User: What is the target, and where is the site?

Model: It is amidophosphoribosyltransferase from Streptosporangiales, possibly just one domain. The site is largely helical, with adjoining loops, and mixes nonpolar side chains with several arginines. All structures here are generated by modelling, and every binding effect is a prediction from them rather than a measurement.

User: The target sequence is: MPGATDPWDVARRRVAQQAHYLRNALEPAPGVCYVCRGPAGAEWTRCYTCDQHLRAAQALAADAVVPISYAVKGRQHAHALAAYKAKFPAREIQTNLLNLLLLFLTDHHGCVAKVARVQQWTHAAVVPSTRGRTGEHPLRTLIGTQLRFPWAQLTANAEIPPESRAFHYDRFFVTTNDLGGAQVLLLDDTWTTGARVQSASYALKRAGAARVAAIVLGRHVNPGYDGWKPILELIKNEPYRQETCAVHV

The starting minibinder, our first template, is: MKVKKAILKYNGKEYELKLLKSSEEELPIFINKVYDLEFDGKKIGVETIALGAVFVAADRDDDGLKALTFYDPDNYDENDDSIPIITIYFE

This is the structural model for those sequences.
Amino acid sequence: MPGATDPWDVARRRVAQQAHYLRNALEPAPGVCYVCRGPAGAEWTRCYTCDQHLRAAQALAADAVVPISYAVKGRQHAHALAAYKAKFPAREIQTNLLNLLLLFLTDHHGCVAKVARVQQWTHAAVVPSTRGRTGEHPLRTLIGTQLRFPWAQLTANAEIPPESRAFHYDRFFVTTNDLGGAQVLLLDDTWTTGARVQSASYALKRAGAARVAAIVLGRHVNPGYDGWKPILELIKNEPYRQETCAVHV
Amino acid sequence: MKVKKAILKYNGKEYELKLLKSSEEELPIFINKVYDLEFDGKKIGVETIALGAVFVAADRDDDGLKALTFYDPDNYDENDDSIPIITIYFE
């Protein structure tokens, strides 16, 4: 029965309650990096950092990077992204982030797949922690029950300093067998430089993945950096809208 | 995944629920886990995604998923034991 029940009505209400502190990542445009949606020179498609990562990783870089929302340092979304992975996280914070991610995937996984040239998602993955975290990755704990795909497993190379924020060809190792032709939904909570996401994409494609699309809950914003001012001005009065995304098609 | 037990927590007490059926529904990118339970002759359904997009918490360890806890998304307060909570434990 069309229109009788929307199984996502609760999630839509919870995301609507968050909309005042969330800000859609912008679509690619002059001054907005086509990869990470951070500041770029007006005549360039990519910011310096993303350009360096793509030069290093070449065809093995992620086929798409899609931030759900900007996460401005000192504001509520950035706080939620730090707090949900704390030792004793508030369940409301976890639920809010879960519903944000579930609803984004429900409405926009097709947009992401089209841009990344994914025909069918085959695997999910998370970018591993490099700071000595043990146990299951918080994102897998958060959404792993709901995704229907098998998980590709990555482990961090212990010989790379945990604090390194650089891209490394061997930062991660894939331990999952038989990724030939895989089309991977790669998740991370926060994008700062993107080095870890691109290193994870590199490892997955080296292991046989044909496509990697990255979705991140938050694109970190340092409001003290003047380079962010044009983007912050564009989004300051634009509450999050569920009906669109950074790659909407 | 085999269900070990299902517990209703309400007003400071725990009640064991009878598992009538467990099933899974595949969606384009999700899997909805559905549990049909019974308490005192009354049927209770919980599910991880679709109809009712409920507040669900997962507990996992090194061996995998150990519990799913289902909350009423419209009536949630961790500190109020008068709000019913259902937890399904796995072997």
């Amino acid at each position: 029965m069309p229109g009788a029940t929307d199984p996502w009505d609760v999630a839509r209400r919870r995301v609507a309650q968050q909309a005042h502190y969330l800000r859609n990542a912008l679509e690619p445009a002059p001054g907005v990096c086509y990869v990470c949606r951070g500041p770029a020179g007006a005549e360039w498609t990519r910011c310096y950092t993303c350009d360096q990562h793509l030069r290093a990783a070449q065809a093995l870089a992620a086929d798409a990077v899609v931030p759900i929302s900007y996460a401005v340092k000192g504001r509520q979304h950035a706080h939620a992204l730090a707090a949900y992975k704390a030792k004793f996280p508030a369940r409301e914070i976890q639920t809010n982030l879960l519903n944000l991610l579930l609803l984004f995937l429900t409405d926009h996984h097709g947009c992401v797949a089209k841009v990344a040239r994914v025909q069918q998602w085959t695997h999910a993955a998370v970018v591993p922690s490099t700071r000595g975290r043990t146990g299951e990755h918080p994102l897998r704990t958060l959404i792993g029950t709901q995704l229907r795909f098998p998980w590709a497993q990555l482990t961090a190379n212990a010989e790379i300093p945990p604090e390194s924020r650089a891209f490394h060809y061997d930062r991660f190792f894939v331990t999952t067998n038989d990724l030939g032709g895989a089309q991977v939904l790669l998740l991370d909570d926060t994008w700062t430089t993107g080095a870890r996401v691109q290193s994870a994409s590199y490892a997955l494609k080296r292991a046989g993945a044909a496509r990697v699309a990255a979705i991140v809950l938050g694109r970190h914003v340092n409001p003290g950096y003047d380079g962010w001012k044009p983007i912050l001005e564009l989004i300051k009065n634009e509450p999050y809208r569920q009906e669109t995304c950074a790659v909407h098609v | 995944m085999k269900v070990k037990k299902a517990i209703l927590k309400y007003n400071g007490k725990e009640y064991e629920l009878k598992l009538l059926k467990s099933s899974e529904e595949e969606l384009p990118i999700f899997i909805n886990k559905v549990y049909d339970l019974e308490f005192d002759g009354k049927k209770i359904g919980v599910e991880t995604i679709a109809l009712g997009a409920v507040f669900v918490a997962a507990d996992r360890d090194d061996d995998g998923l150990k519990a799913l806890t289902f909350y009423d998304p419209d009536n949630y307060d961790e500190n109020d034991d008068s709000i019913p909570i259902i937890t399904i434990y796995f072997e």

What do Ile29Asn and Ile31Gln do together?

Model: Binder Ile29 rests against target Leu105, His109 and Phe149, and Ile31 against Arg148. Their backbones hydrogen-bond to Arg148 and Gln146, respectively. Predicted affinity falls sharply, and no reliable complex emerges. Polar amides may suit this nonpolar packing poorly, though neither substitution is isolated.

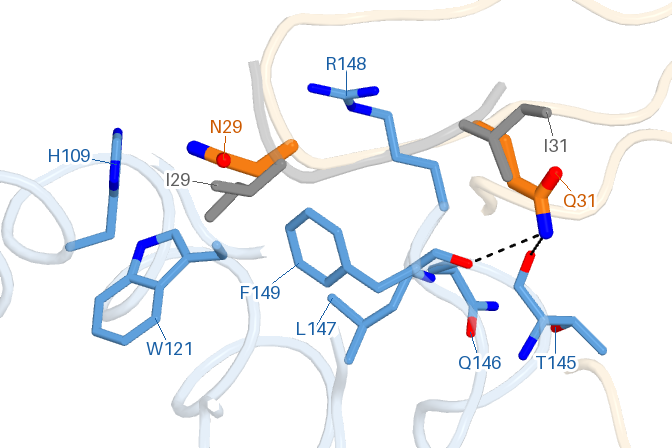
Ile29Asn and Ile31Gln near His109, Gln146, Arg148 and Phe149, with old side chains gray, new ones orange and target residues blue. Throughout, dashed lines are the polar contacts of just the one model drawn; only those that persist from model to model count as bonds in the text.

User: What about Leu27Phe with Lys33Ile?

Model: Leu27 bonds to target Arg148 through its backbone, while Lys33 has no lasting contact. The pair is predicted to be neutral, so the template stays. Phe27 keeps that bond, which needs no particular side chain, and Ile33 remains uninvolved.

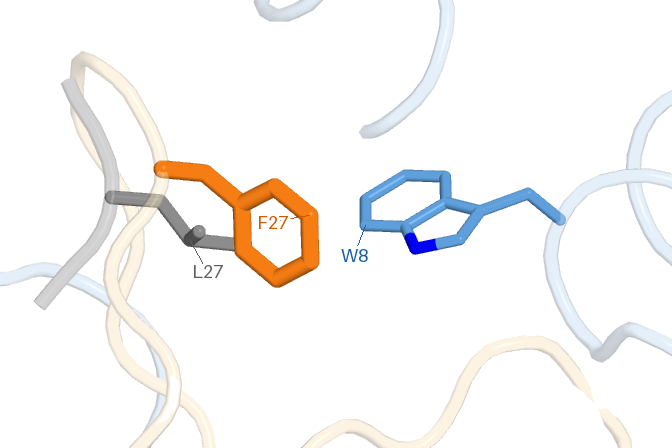
Leu27Phe with target Trp8.

User: And Ala57Leu?

Model: Ala57 makes no consistent target contact. The substitution is predicted to be harmless but is not kept. Leucine reaches target Arg91, apparently adding little.

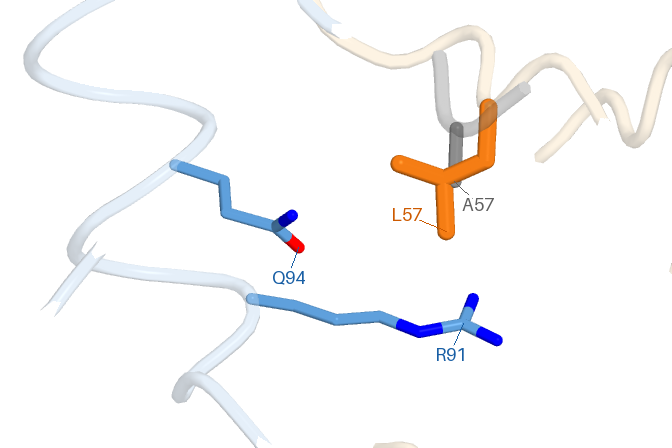
Ala57Leu beside target Arg91 and Gln94.

User: How do Leu51Tyr and Tyr71Glu fare?

Model: Leu51 touches target Pro7, and Tyr71 lies against Arg91. Predicted affinity rises, making this the template. Tyr51 covers Pro7 and Trp8 and gains a backbone bond to Ala11, while Glu71 forms a salt bridge with Arg91. Elsewhere, binder Gly52 bonds to Arg14. Aromatic packing and charge pairing could both contribute.

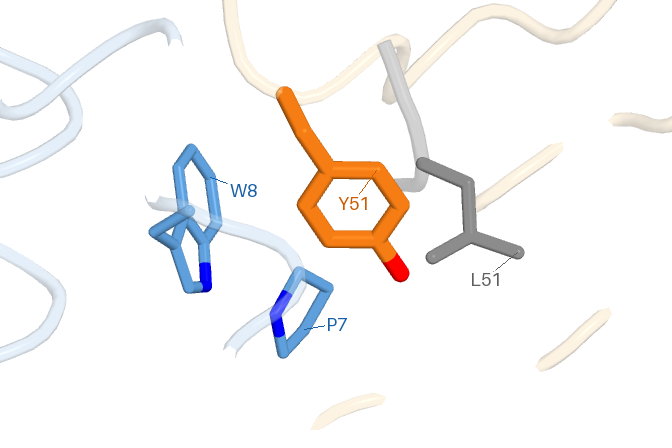
Leu51Tyr beside target Pro7 and Trp8, with the old binder overlaid on the new pose.

User: What happens with Ile31Gln and Asp74Gly?

Model: Ile31 contacts target Gln146 and Arg148, and in this template Asp74 forms a salt bridge with Arg14. The design is predicted to bind much worse and is dropped. Gln31 preserves its contacts, but Gly74 loses the bridge, and Tyr51 its bond to Ala11. The missing charge is a plausible cause, although glutamine may share the blame.

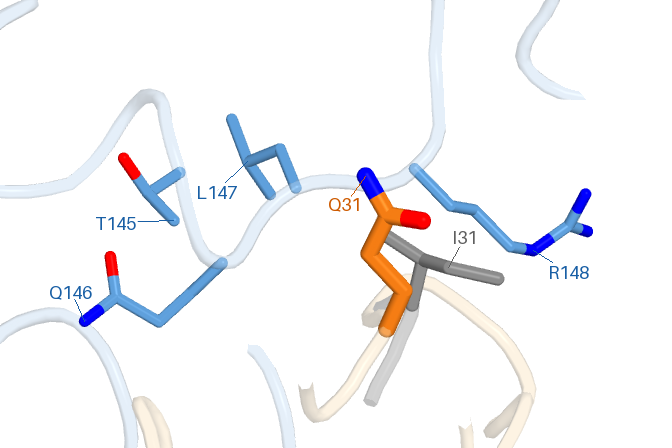
Ile31Gln near target Gln146 and Arg148.

User: What does Ile49Leu do?

Model: Ile49 sits against target Trp8 and Gln146. This substitution is predicted to be beneficial and joins the template. Leu49 keeps both partners and adds Leu102, while binder Ala53 meets Val10. Branching farther from the backbone probably fits this nonpolar patch better.

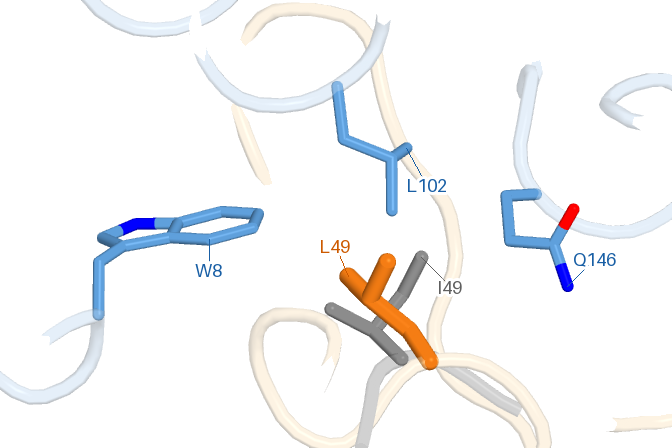
Ile49Leu among target Trp8, Leu102 and Gln146.

User: And Gly52Leu?

Model: The backbone of Gly52 hydrogen-bonds to target Arg14 and Asn99. With leucine, predicted affinity falls steeply, so glycine stays. Leu52 touches Pro7, Trp8, Ala11 and Leu102, but the Arg14 bond disappears, Leu49 loses Leu102, and Tyr51 loses Pro7. The added bulk seems to displace its neighbors.

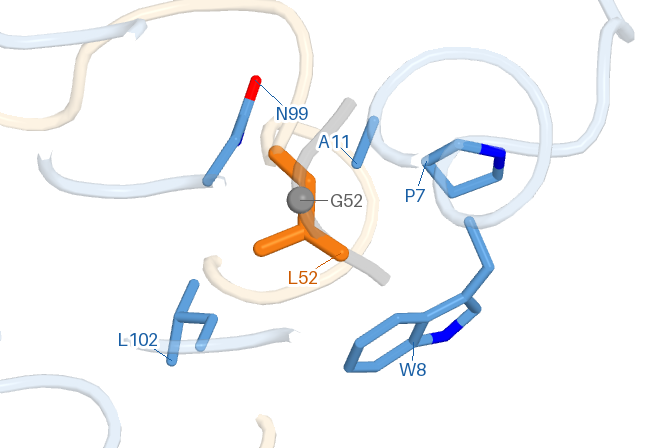
Gly52Leu with target Pro7, Trp8, Ala11, Asn99 and Leu102.

User: What about Ala57Leu combined with Arg60Phe?

Model: Ala57 still has no steady partner. Arg60 forms a salt bridge with target Glu136 and a hydrogen bond to Thr145. The combination is predicted to bind better, and both substitutions carry forward. Phe60 lies against Glu136, Arg140 and Gly144, Leu57 only grazes the target, and binder Ala58 gains a backbone bond to Thr141. Since Ala57Leu alone was predicted to be neutral on an earlier template, phenylalanine probably matters more, perhaps by adding packing and removing a positive charge near Arg140.

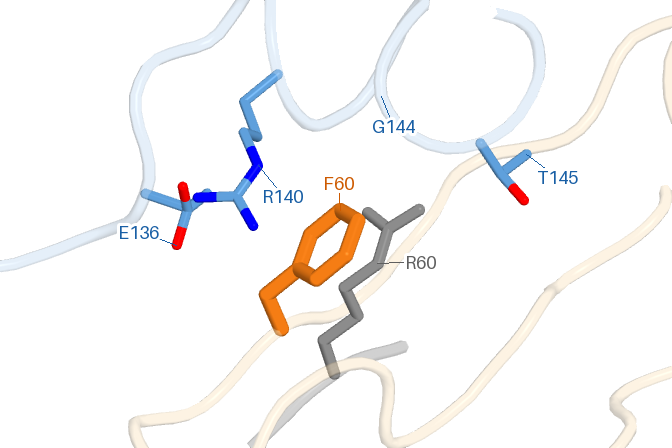
Arg60Phe near target Glu136, Arg140, Gly144 and Thr145.

User: How does Tyr51Leu do on this template?

Model: Tyr51 rests on target Pro7 and Trp8. Restoring leucine is predicted to be strongly deleterious, so tyrosine remains. Leu51 touches those residues plus Ala11 and Leu102, and bonds to Asn99, yet Leu49 loses Leu102 and Gly52 loses Arg14. The loop seems to settle into a less favorable arrangement despite leucine's extra partners.

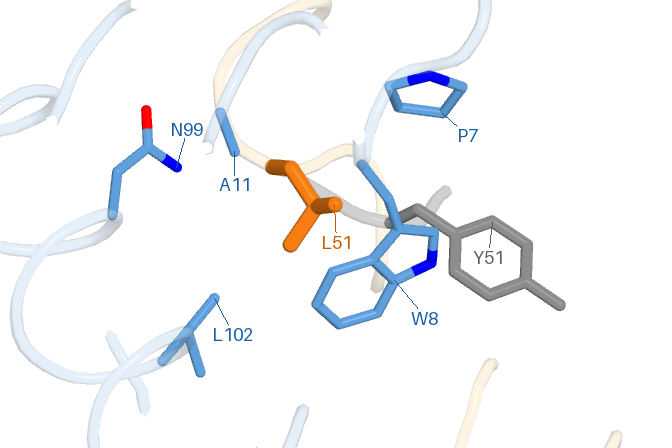
Tyr51Leu near target Pro7, Trp8, Asn99 and Leu102, with the old binder overlaid on the new pose.

User: And Lys33Leu with Leu68Ile?

Model: Lys33 brushes target Thr145, and Leu68 packs against it. Predicted affinity is essentially unchanged, and neither is adopted. Leu33 makes no steady contact, while Ile68 still meets Thr145, suggesting that either isomer serves.

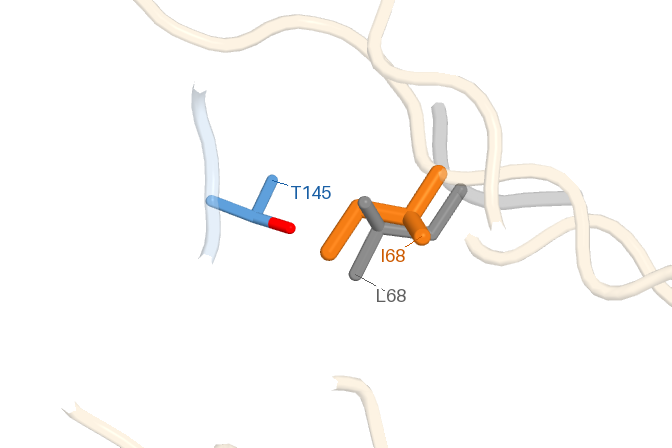
Leu68Ile beside target Thr145.

User: What follows from Ile29Tyr and Tyr51Phe?

Model: Ile29 nestles against target Leu105, His109 and Phe149, and Tyr51 against Pro7 and Trp8. The pair is predicted to be very harmful and is discarded. With no trustworthy pose, the cause is uncertain: Tyr29 may be too bulky, or position 51 may need its hydroxyl.

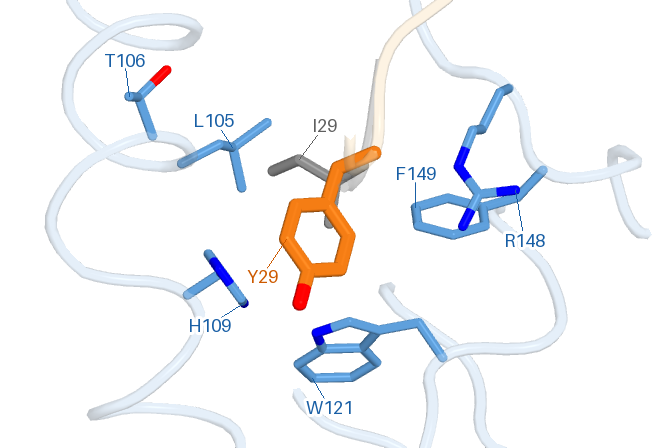
Ile29Tyr near target Leu105, His109, Arg148 and Phe149.

User: What about Val56Pro?

Model: Val56 lightly touches target Thr141, Leu142, Thr145 and Gln146. Predicted affinity falls, so valine stays. Pro56 grazes only Gln146, and binder Thr48 loses its packing against Thr145. Proline lacks a backbone NH and may distort this strand.

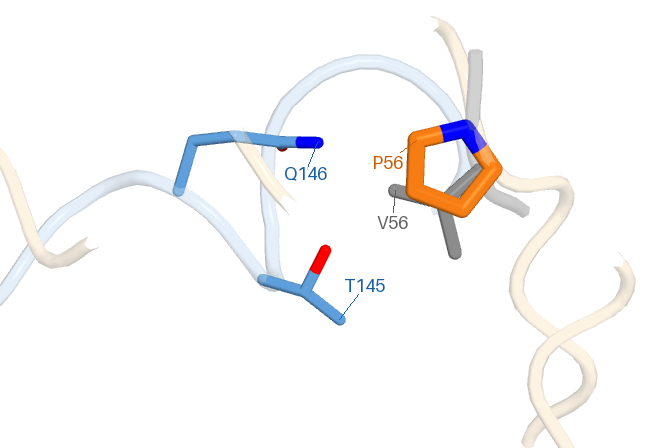
Val56Pro near target Thr145 and Gln146.

User: And Ile31Val?

Model: Ile31 shares a backbone bond with target Gln146 and leans on Arg148. The trial is predicted to be neutral, leaving the template unchanged. Valine keeps both contacts, so isoleucine's extra carbon appears dispensable.

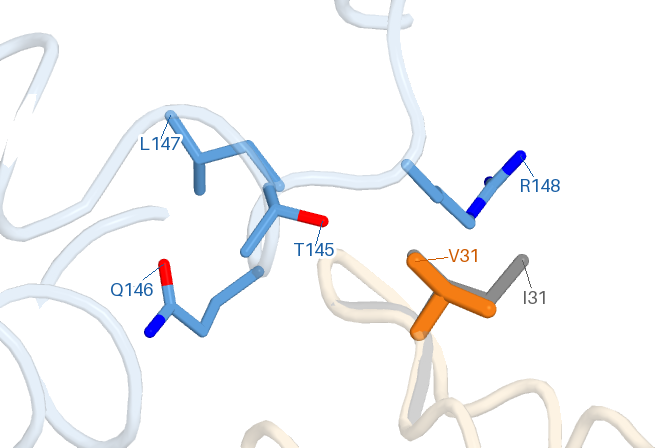
Ile31Val near target Gln146 and Arg148.

User: How do Tyr51Leu and Phe60Glu fare together?

Model: Tyr51 contacts target Pro7 and Trp8, and Phe60 contacts Glu136, Arg140 and Gly144. This design is predicted to bind far worse and is set aside. Glu60 pairs with Arg140 but gives up the ring's packing, and Leu51 again appears to take Leu102 from Leu49. Tyr51Leu alone already causes a large predicted loss, so glutamate's own effect is unclear.

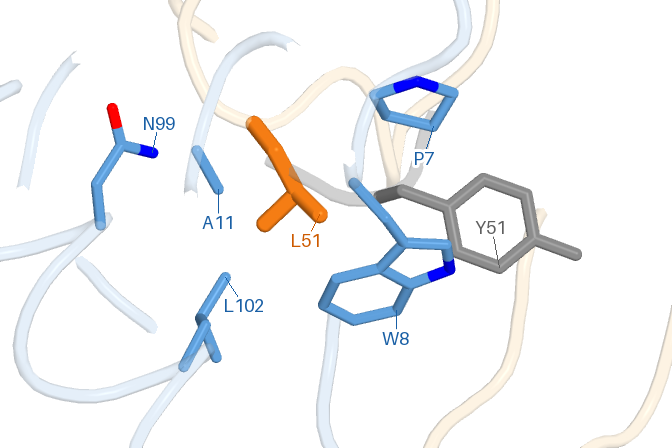
Tyr51Leu with target Pro7, Trp8, Asn99 and Leu102, the old binder overlaid on the new pose.

User: What about Leu49Thr with Val56Ile?

Model: Leu49 now packs against target Leu102 and Gln146, while Val56 skims the helix around Thr145. Predicted affinity falls a long way, and the template stands. Thr49 has no stable contact, whereas Ile56 keeps most of valine's light touches. Shortening position 49 and making it polar is the likelier cause, though it is not isolated.

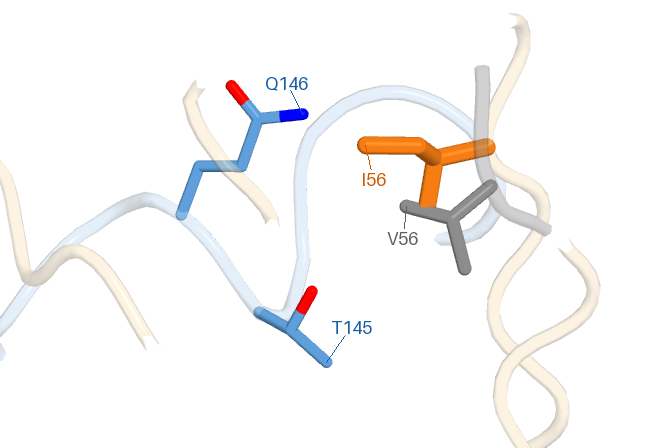
Val56Ile near target Thr145 and Gln146.

User: Which design is best overall?

Model: The template carrying Ile49Leu, Leu51Tyr, Ala57Leu, Arg60Phe and Tyr71Glu is predicted to bind far better than the start, with a confidently modelled interface.

Its sequence is: MKVKKAILKYNGKEYELKLLKSSEEELPIFINKVYDLEFDGKKIGVETLAYGAVFVLADFDDDGLKALTFEDPDNYDENDDSIPIITIYFE

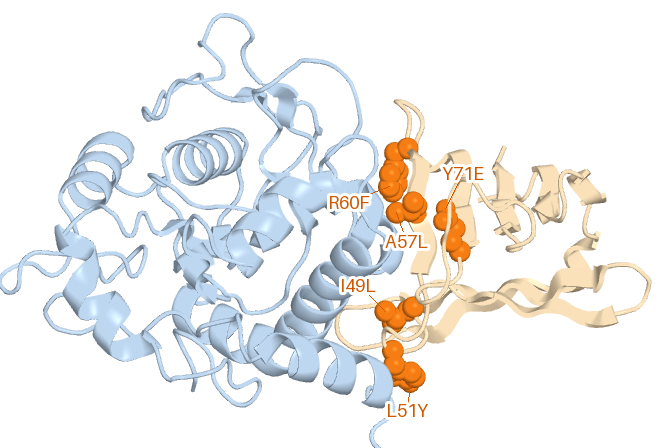
The final complex, with the target pale blue, the binder pale orange and side chains that differ from the start as orange spheres.

User: What does this target want from a binder?

Model: The predictions favor backbone bonds from binder residues 27, 28, 29 and 31 to target Gln146 or Arg148, with Ile29 and the never-varied Phe30 covering the nonpolar surface around Leu105. Position 31 accepts isoleucine or valine. They also favor Leu49 against target Leu102, Tyr51 over Pro7 and Trp8, and a compact Gly52 beside them. Evidence from paired substitutions supports Phe60 near target Arg140 and acidic residues at 71 and 74, facing Arg91 and Arg14.

They argue against leucine at 51 or 52 and proline at 56, and less certainly against asparagine or tyrosine at 29, glutamine at 31, threonine at 49 and glycine at 74. Extra contacts appear to be a poor trade when they displace neighboring ones.